The surface this antibody Fv covers on the probable thioredoxin of Archaeoglobus fulgidus is mostly loops, together with one face of a helix and a little of a strand. The helix offers leucines flanked by charged residues, while the loops present hydroxyls, accessible backbone and an arginine. All structures and binding outcomes here are computed predictions, and none comes from an assay.

Target: MVMMKLFTSPTCPYCPKAEKVVSKVAKEEGVLAINLPVNTDEGLKEALKFGIRGVPALVINDKYLILGVPDEGELRQLIRKLKGGEEYGAS

Starting Fv: VH: EVQLVQSGAEVKKPGSSVKVSCKASGGTFSRYIISWVRQAPGQGLEWMGGITPILGKTNYAQKFQGRVTITADESTSTAYMELSSLRSEDTAVYYCARLDFDHGAYDIWGQGTLVTVSS VL: NFMLTQPHSVSESPGKTVTISCTRSSGNIGISPMYWYQQRPGSAPTTVIYRGNNRASGVPDRFSGSIDSSSNSASLTISGLKTEDEADYYCQSDDSISKTDVFGGGTKLTVL

Backbone model:
């Protein structure tokens, strides 16, 4: 099972672009993605759990951290490898 | 417009403690990281520690572990830094700063509080 | 834990370009974002660059940031140098594991 957690805020200028990339890859690959706004208590608590201090940021399977807007092709490749049960090296 | 307003300058003797306050006006700080950064005369910036007020979670630089206590009062939007067992080397300007998650940077800094430790 | 090392001072003439380096002692520089602050005498620091290469609001476009993975360093570059750029500059990053901040030692920029 692959799950993507995208951390955002309503005022973050790069967050809309990250949302589009993550949403597109999640739909294409048939995997779950959720948006966790850091201007909410739950979003902030979850972000700090992973040491995230700036948005956008993406956590995959509570293990792989990607800071900034993910590259679509690289994200797709990572998601496909994780769907196959492979353990991928953190970048 | 949010501002961080710090308490006034202090003169302290070695071995005593100091508690500096940092009040957010014109906004909230509960969902931010509030950090304390000091600067000795002619020296660089030195991070001491920080707090996430809504969670009450603190992190300290190893150098200050055991001597510094950072707290926050959400009802007054005020953070506090207490430094104990003061030495002359603790003479510095002490800043509080608020981390902005949109940029991941400290976007608002207090005016600084001079603490002078002298015998 | 890691350290961020900056040159103690740099100087350059007005109109020229200066680069201030910030080298991370351990761990890949890309693990955590890099930030740059400007501090003028008697004032609190202000943000210049966030997340490696993004200018803060109101910062002139002659300021730029970059990351070099091969040297494990970040750089602040100021082109078209002006006398008003004379200040101390600090790089900063965080350790996401220990959840602590690290500032570089600071670089005094003199504009001659």

Numbering is sequential along each chain, not by an antibody scheme. Antibody residues are marked heavy-chain or light-chain, and unmarked residues are the target's. Each round mutates the parent, the best design so far.

Under heavy-chain Arg31Asn and Asp102Thr, predicted affinity moves downward. In the parent, heavy-chain Arg31 in CDR-H1 forms a salt bridge with Asp41, and heavy-chain Asp102 in CDR-H3 hydrogen-bonds to Ser9 and Thr11. The mutant cannot be placed reliably, so disruption of either anchor is only an inference.

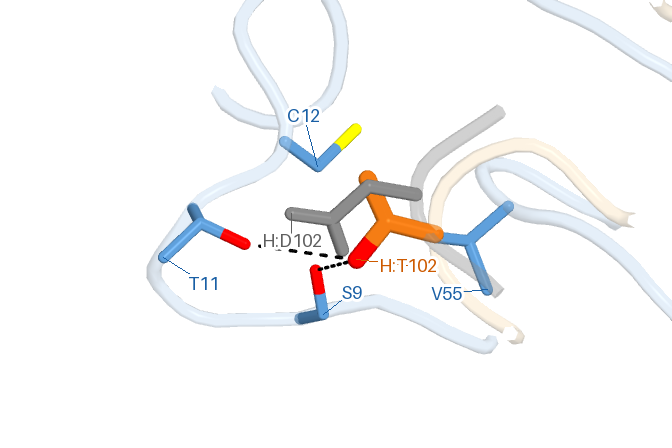
Heavy-chain Asp102Thr, old side chain gray and new orange, with target Ser9, Thr11, Cys12 and Val55 in blue. Only one of the repeated predictions is pictured each time, with dashes for its possible hydrogen bonds; only those that persist from model to model count as bonds in the text.

Next come heavy-chain Leu55Glu and Asp102Ser with light-chain Asp94Ile, predicted to be about level with the parent. Heavy-chain Ser102 keeps the hydrogen bonds to Ser9 and Thr11, suggesting that they need no charge. Heavy-chain residue 55 shifts from Lys45 to Leu48, and light-chain residue 94 still rests against Arg53. The parent stays.

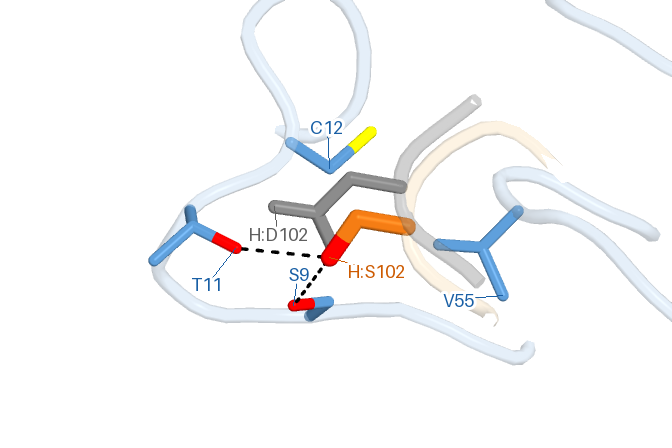
Heavy-chain Asp102Ser with target Ser9, Thr11, Cys12 and Val55.

It would seem that heavy-chain Phe101Trp and Gly104Ser leave predicted affinity higher. The tryptophan keeps the phenylalanine's contacts with Val38, Leu44 and Arg53 and its main-chain hydrogen bond to Val55, while also reaching Ala47, Ile52 and Gly54. Heavy-chain residue 104 only grazes the target either way. The larger ring plausibly fills this largely nonpolar site better, though the two CDR-H3 mutations are not separated. Both carry forward.

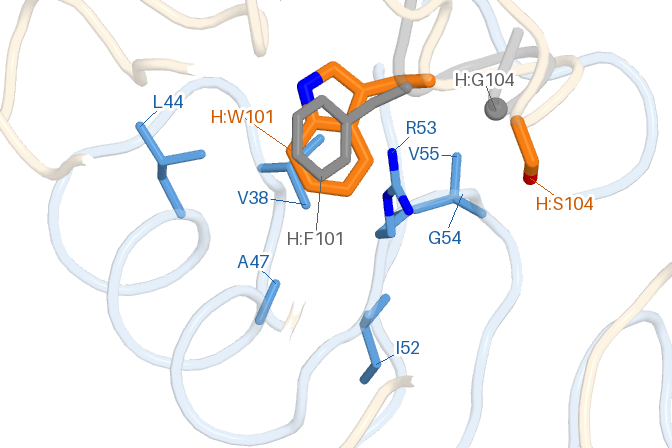
Heavy-chain Phe101Trp and Gly104Ser with target Val38, Leu44, Ala47 and Ile52 through Val55.

As for heavy-chain Trp101Tyr with light-chain Lys99Met, modelled binding is far looser. Tyrosine gains a hydrogen bond to the Ile52 backbone but loses Ala47, while the methionine adds Leu48 to an existing Gly51 contact. A hydroxyl may be a poor substitute for the indole's bulk, but these modest changes hardly explain so large a drop.

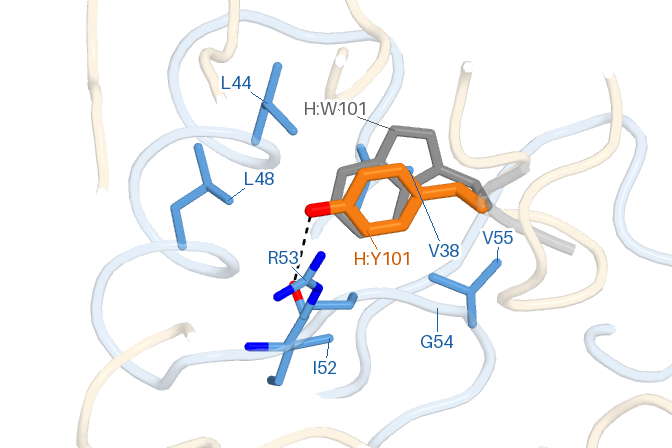
Heavy-chain Trp101Tyr with target Val38, Leu44, Leu48 and Ile52 through Val55.

The verdict on heavy-chain Leu99Gln and Asp102Leu with light-chain Ser96Leu is sharply reduced predicted binding. No trustworthy pose emerges. A leucine side chain cannot hydrogen-bond to Ser9 and Thr11, and the parent's contacts from heavy-chain Leu99 to Arg53 and light-chain Ser96 to Gly51 may suffer too.

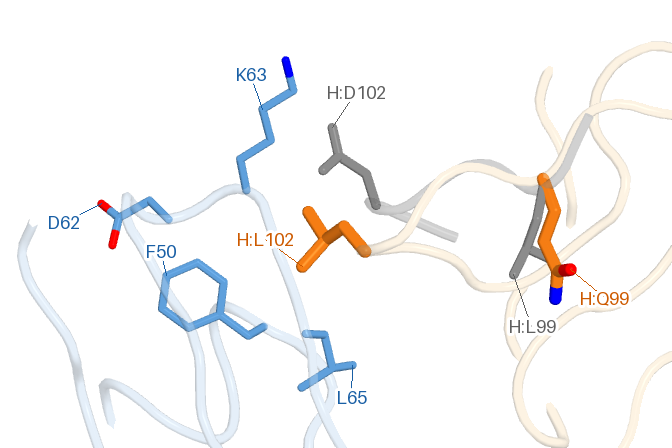
Heavy-chain Asp102Leu and Leu99Gln, the parent superposed on the new pose, with target Phe50, Asp62, Lys63 and Leu65.

With heavy-chain Ile33Met, Trp101Asp and Asp102Trp, computed affinity falls steeply. The complex is too uncertain to read, including the fate of heavy-chain Ile33's contact with Leu48. Putting a carboxylate at a nonpolar site and a bulky ring at a polar one probably mismatches both.

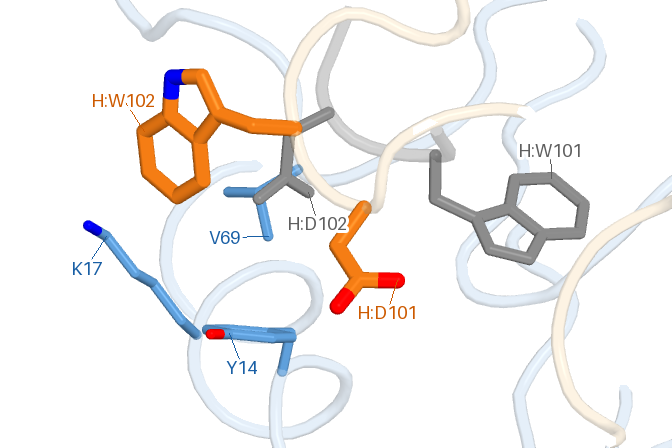
Heavy-chain Trp101Asp and Asp102Trp, the parent superposed on the new pose, with target Tyr14, Lys17 and Val69.

Heavy-chain Trp101Phe with Asp102Tyr is expected to bind far more loosely than the parent. Again the placement is unreliable. Phenylalanine docks well enough in the starting design, so I suspect the tyrosine, which may be too large to sit beside Ser9 and Thr11.

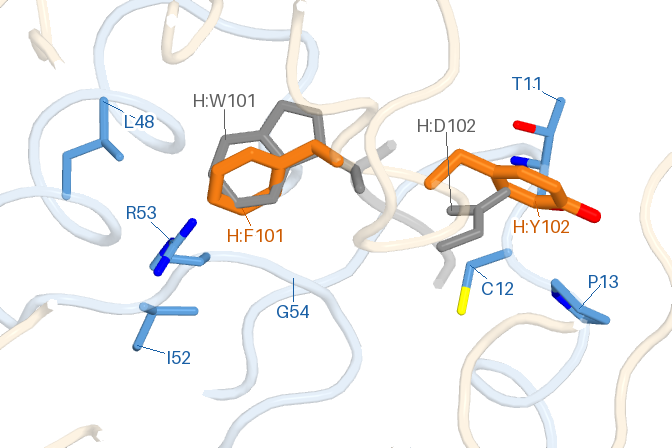
Heavy-chain Trp101Phe and Asp102Tyr with target Thr11 through Pro13, Leu48 and Ile52 through Gly54.

Heavy-chain Thr52Val and Asp100Asn with light-chain Thr100Val appear to raise predicted affinity. In CDR-H2, valine meets Leu44 and Leu48 just as threonine does, and a methyl should suit those leucines better than a hydroxyl. The other two positions only brush Arg53, before and after. The contacts single out no cause, and all three mutations enter the parent.

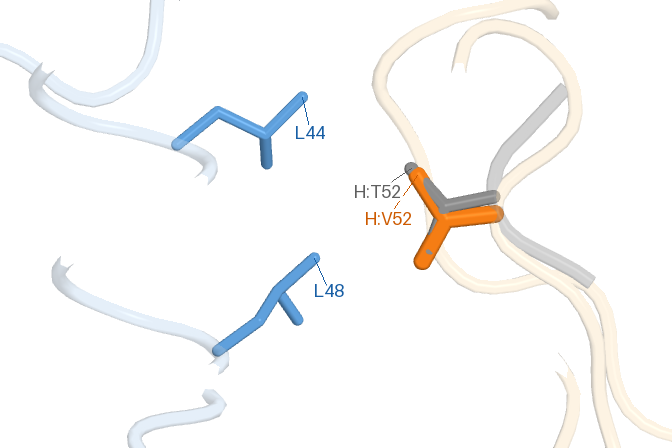
Heavy-chain Thr52Val with target Leu44 and Leu48.

Turning to heavy-chain Trp101Phe with light-chain Ser96Ile, the prediction is looser binding. The smaller ring gives up Ala47, Ile52 and Gly54, while light-chain residue 96 moves from Gly51 to Leu65 and Leu67. New light-chain contacts with Tyr14 and Lys49 apparently do not compensate, which fits the indole's reach being valuable.

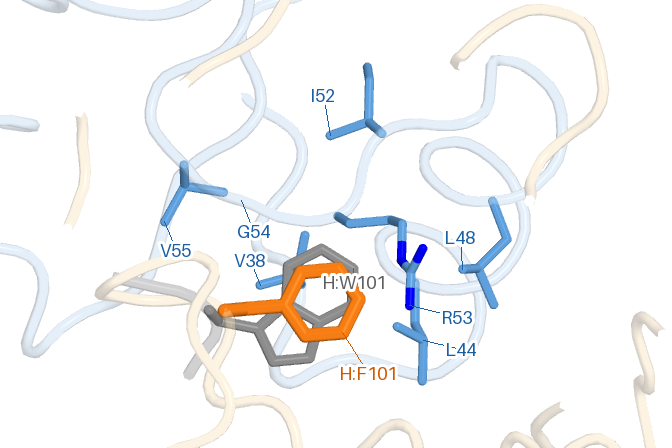
Heavy-chain Trp101Phe with target Val38, Leu44, Leu48 and Ile52 through Val55.

The computed verdict on heavy-chain Lys57Glu and light-chain Ser32Gly is essentially unchanged binding. Heavy-chain residue 57 lies against Leu48 with either charge, presumably through its aliphatic stem, and light-chain residue 32 has no lasting contact in either form. Neither mutation is kept.

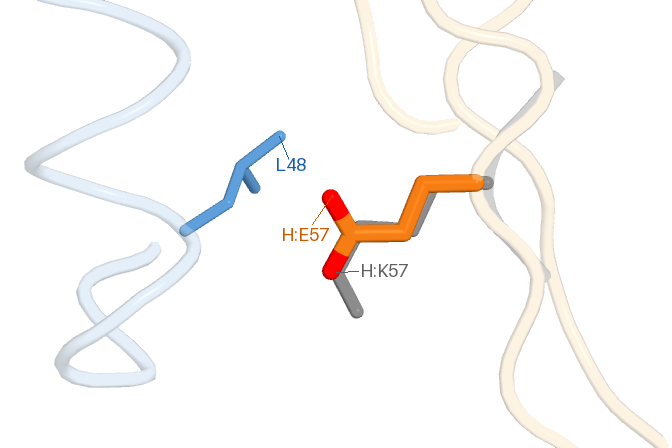
Heavy-chain Lys57Glu with target Leu48.

Under heavy-chain Arg31Trp and light-chain Ser96Leu, modelled affinity declines. Tryptophan retains Asn39 and Leu44, adds Thr40 and hydrogen-bonds to the Asn39 backbone, but nothing replaces the salt bridge to Asp41. The leucine only skims Gly51, where serine sits closely. Either loss could contribute.

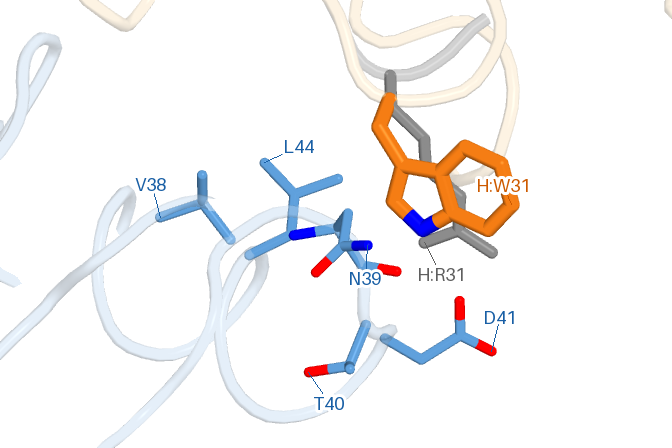
Heavy-chain Arg31Trp with target Val38 through Asp41 and Leu44.

The next round brings heavy-chain Arg31Tyr and Ile33Leu, predicted to be roughly indistinguishable from the parent. Tyrosine replaces the Asp41 salt bridge with a hydrogen bond and adds Thr40, while heavy-chain residue 33 eases away from Arg53. A ring seems acceptable here if it still engages Asp41. The parent is retained.

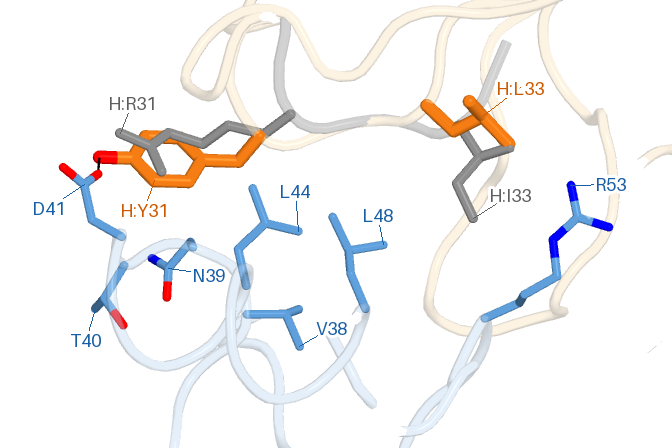
Heavy-chain Arg31Tyr and Ile33Leu with target Val38 through Asp41, Leu44, Leu48 and Arg53.

It would seem that heavy-chain Ser30Arg and Arg31His with light-chain Ser96Ile leave predicted affinity slightly lower. The Asp41 salt bridge passes to the previously idle heavy-chain position 30, and histidine also hydrogen-bonds to Asp41. However, light-chain residue 96 loses Gly51 and heavy-chain Leu55 loses Leu44 and Lys45, which may offset the polar gains.

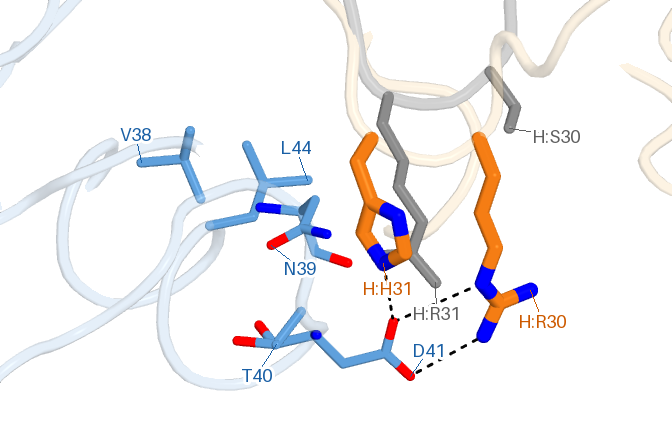
Heavy-chain Arg31His and Ser30Arg with target Val38 through Asp41 and Leu44.

For heavy-chain Trp101Ser with light-chain Asp101Glu, computed binding is much weaker. There is no dependable pose to inspect. Serine cannot fill the indole's space, and the longer glutamate may disturb the parent's salt bridge from light-chain Asp101 to Arg53.

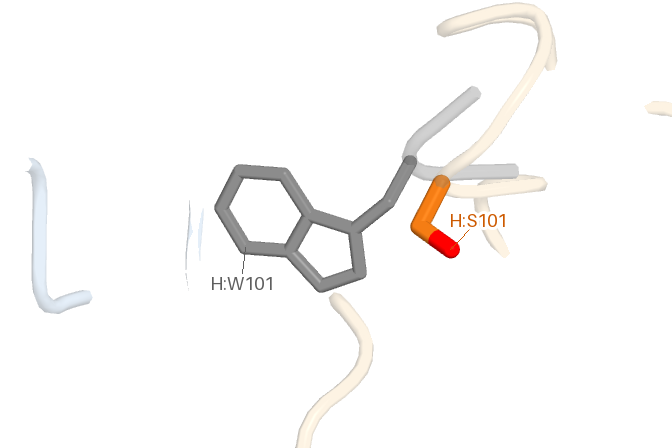
Heavy-chain Trp101Ser, the parent superposed on the new pose, with no target residue near enough to draw.

The verdict on heavy-chain Arg31His and light-chain Asp94Tyr is improved predicted binding. Histidine trades the Asp41 salt bridge for a hydrogen bond and adds Thr40 to Asn39 and Leu44. In CDR-L3, tyrosine lies against Arg53 as aspartate does, perhaps offering its ring to the cation. In the heavy chain, Trp101, Asp102 and Ser104 also gain packing against the target's Val55, Pro13 and Arg53, respectively. The same histidine accompanies a slight loss in other company, so credit stays with the pair, and both carry forward.

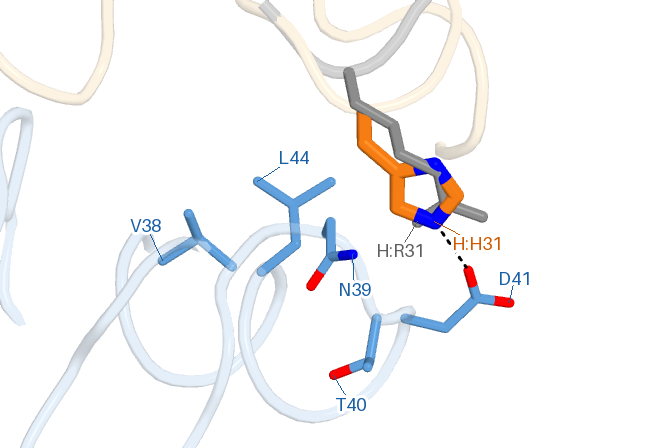
Heavy-chain Arg31His with target Val38 through Asp41 and Leu44.

Under heavy-chain Tyr32Met and Ile54Leu with light-chain Asn53Ser, expected affinity hardly moves. Heavy-chain residue 54 settles more firmly against Asp41 and Leu44, while the other two make no persistent contact before or after. Small gains and losses elsewhere seem to cancel, and the parent stands.

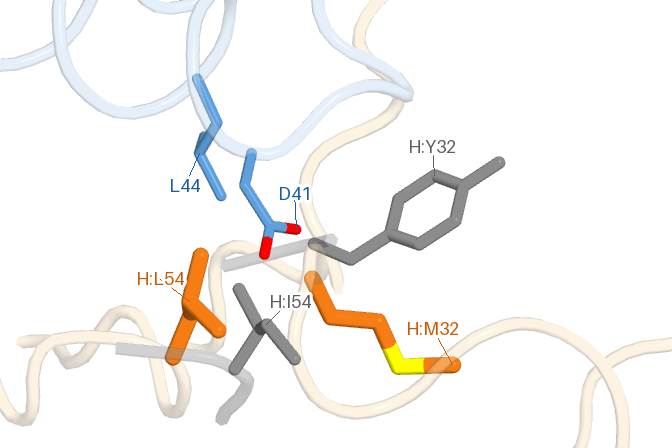
Heavy-chain Ile54Leu and Tyr32Met with target Asp41 and Leu44.

Heavy-chain Ser30Arg with light-chain Ser96Ile and Ser98Thr is predicted to bind much like the parent. Arginine gains a salt bridge to Asp41, isoleucine draws closer to Gly51, and threonine stays clear of the target. Meanwhile CDR-H3 sheds its recently gained packing on Val55, Pro13 and Arg53, perhaps cancelling any benefit. None is kept.

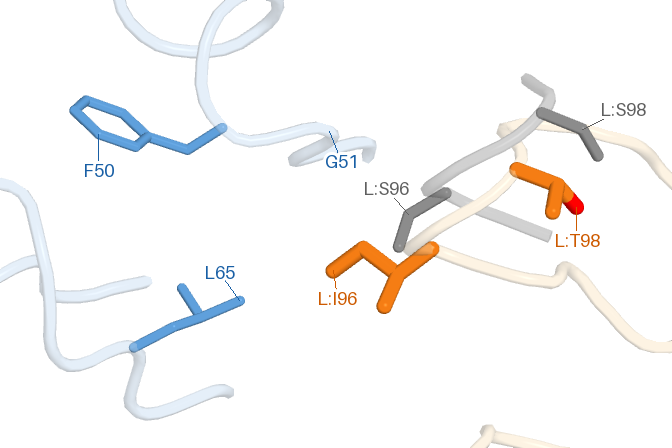
Light-chain Ser96Ile and Ser98Thr with target Phe50, Gly51 and Leu65.

Heavy-chain Ile33Leu and Trp101Phe with light-chain Tyr94Asp appear to leave computed affinity far lower. Phenylalanine keeps the main-chain hydrogen bond but loses packing against Ile52, Gly54 and Val55, and heavy-chain residue 33 remains marginal. The aspartate forms a salt bridge with Arg53, which seemingly cannot repay the aromatic surface lost from both chains.

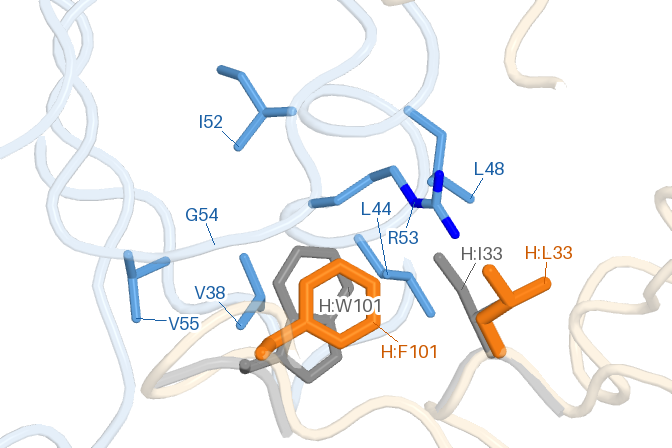
Heavy-chain Trp101Phe and Ile33Leu with target Val38, Leu44, Leu48 and Ile52 through Val55.

The best design carries heavy-chain Arg31His, Thr52Val, Asp100Asn, Phe101Trp and Gly104Ser, with light-chain Asp94Tyr and Thr100Val. Its interface is modelled with confidence, and its predicted binding is far better than the starting design's.

Final Fv: VH: EVQLVQSGAEVKKPGSSVKVSCKASGGTFSHYIISWVRQAPGQGLEWMGGIVPILGKTNYAQKFQGRVTITADESTSTAYMELSSLRSEDTAVYYCARLNWDHSAYDIWGQGTLVTVSS VL: NFMLTQPHSVSESPGKTVTISCTRSSGNIGISPMYWYQQRPGSAPTTVIYRGNNRASGVPDRFSGSIDSSSNSASLTISGLKTEDEADYYCQSYDSISKVDVFGGGTKLTVL

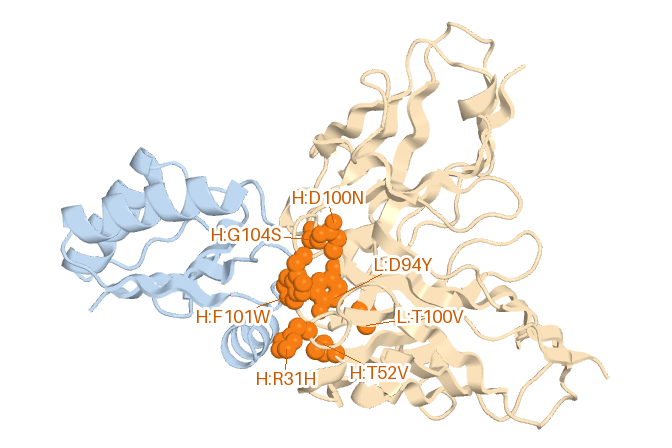
The whole final complex, target pale blue and binder pale orange, with side chains that differ from the start as orange spheres.

The predictions favor, above all, tryptophan at heavy-chain 101, spanning Val38, Leu44 and the loop from Ile52 to Val55 while pairing with the Val55 backbone. Every round that replaces it fares worse, though always alongside other mutations. Beside it, heavy-chain 102 suits a small hydrogen-bonding partner for Ser9 and Thr11, either aspartate or serine. Along the helix, the models prefer a side chain at heavy-chain 31 that can bond to Asp41, with nonpolar heavy-chain Val52 against Leu44 and Leu48. Around Arg53 they favor a mix of packing from heavy-chain Leu99 and light-chain Tyr94, a hydrogen bond from heavy-chain Tyr106 and a salt bridge from light-chain Asp101.

The same predictions argue against shrinking heavy-chain 101, against threonine, leucine or aromatics at heavy-chain 102, and against leaving Asp41 without a polar partner. They give no reason to add a salt bridge at the expense of existing packing.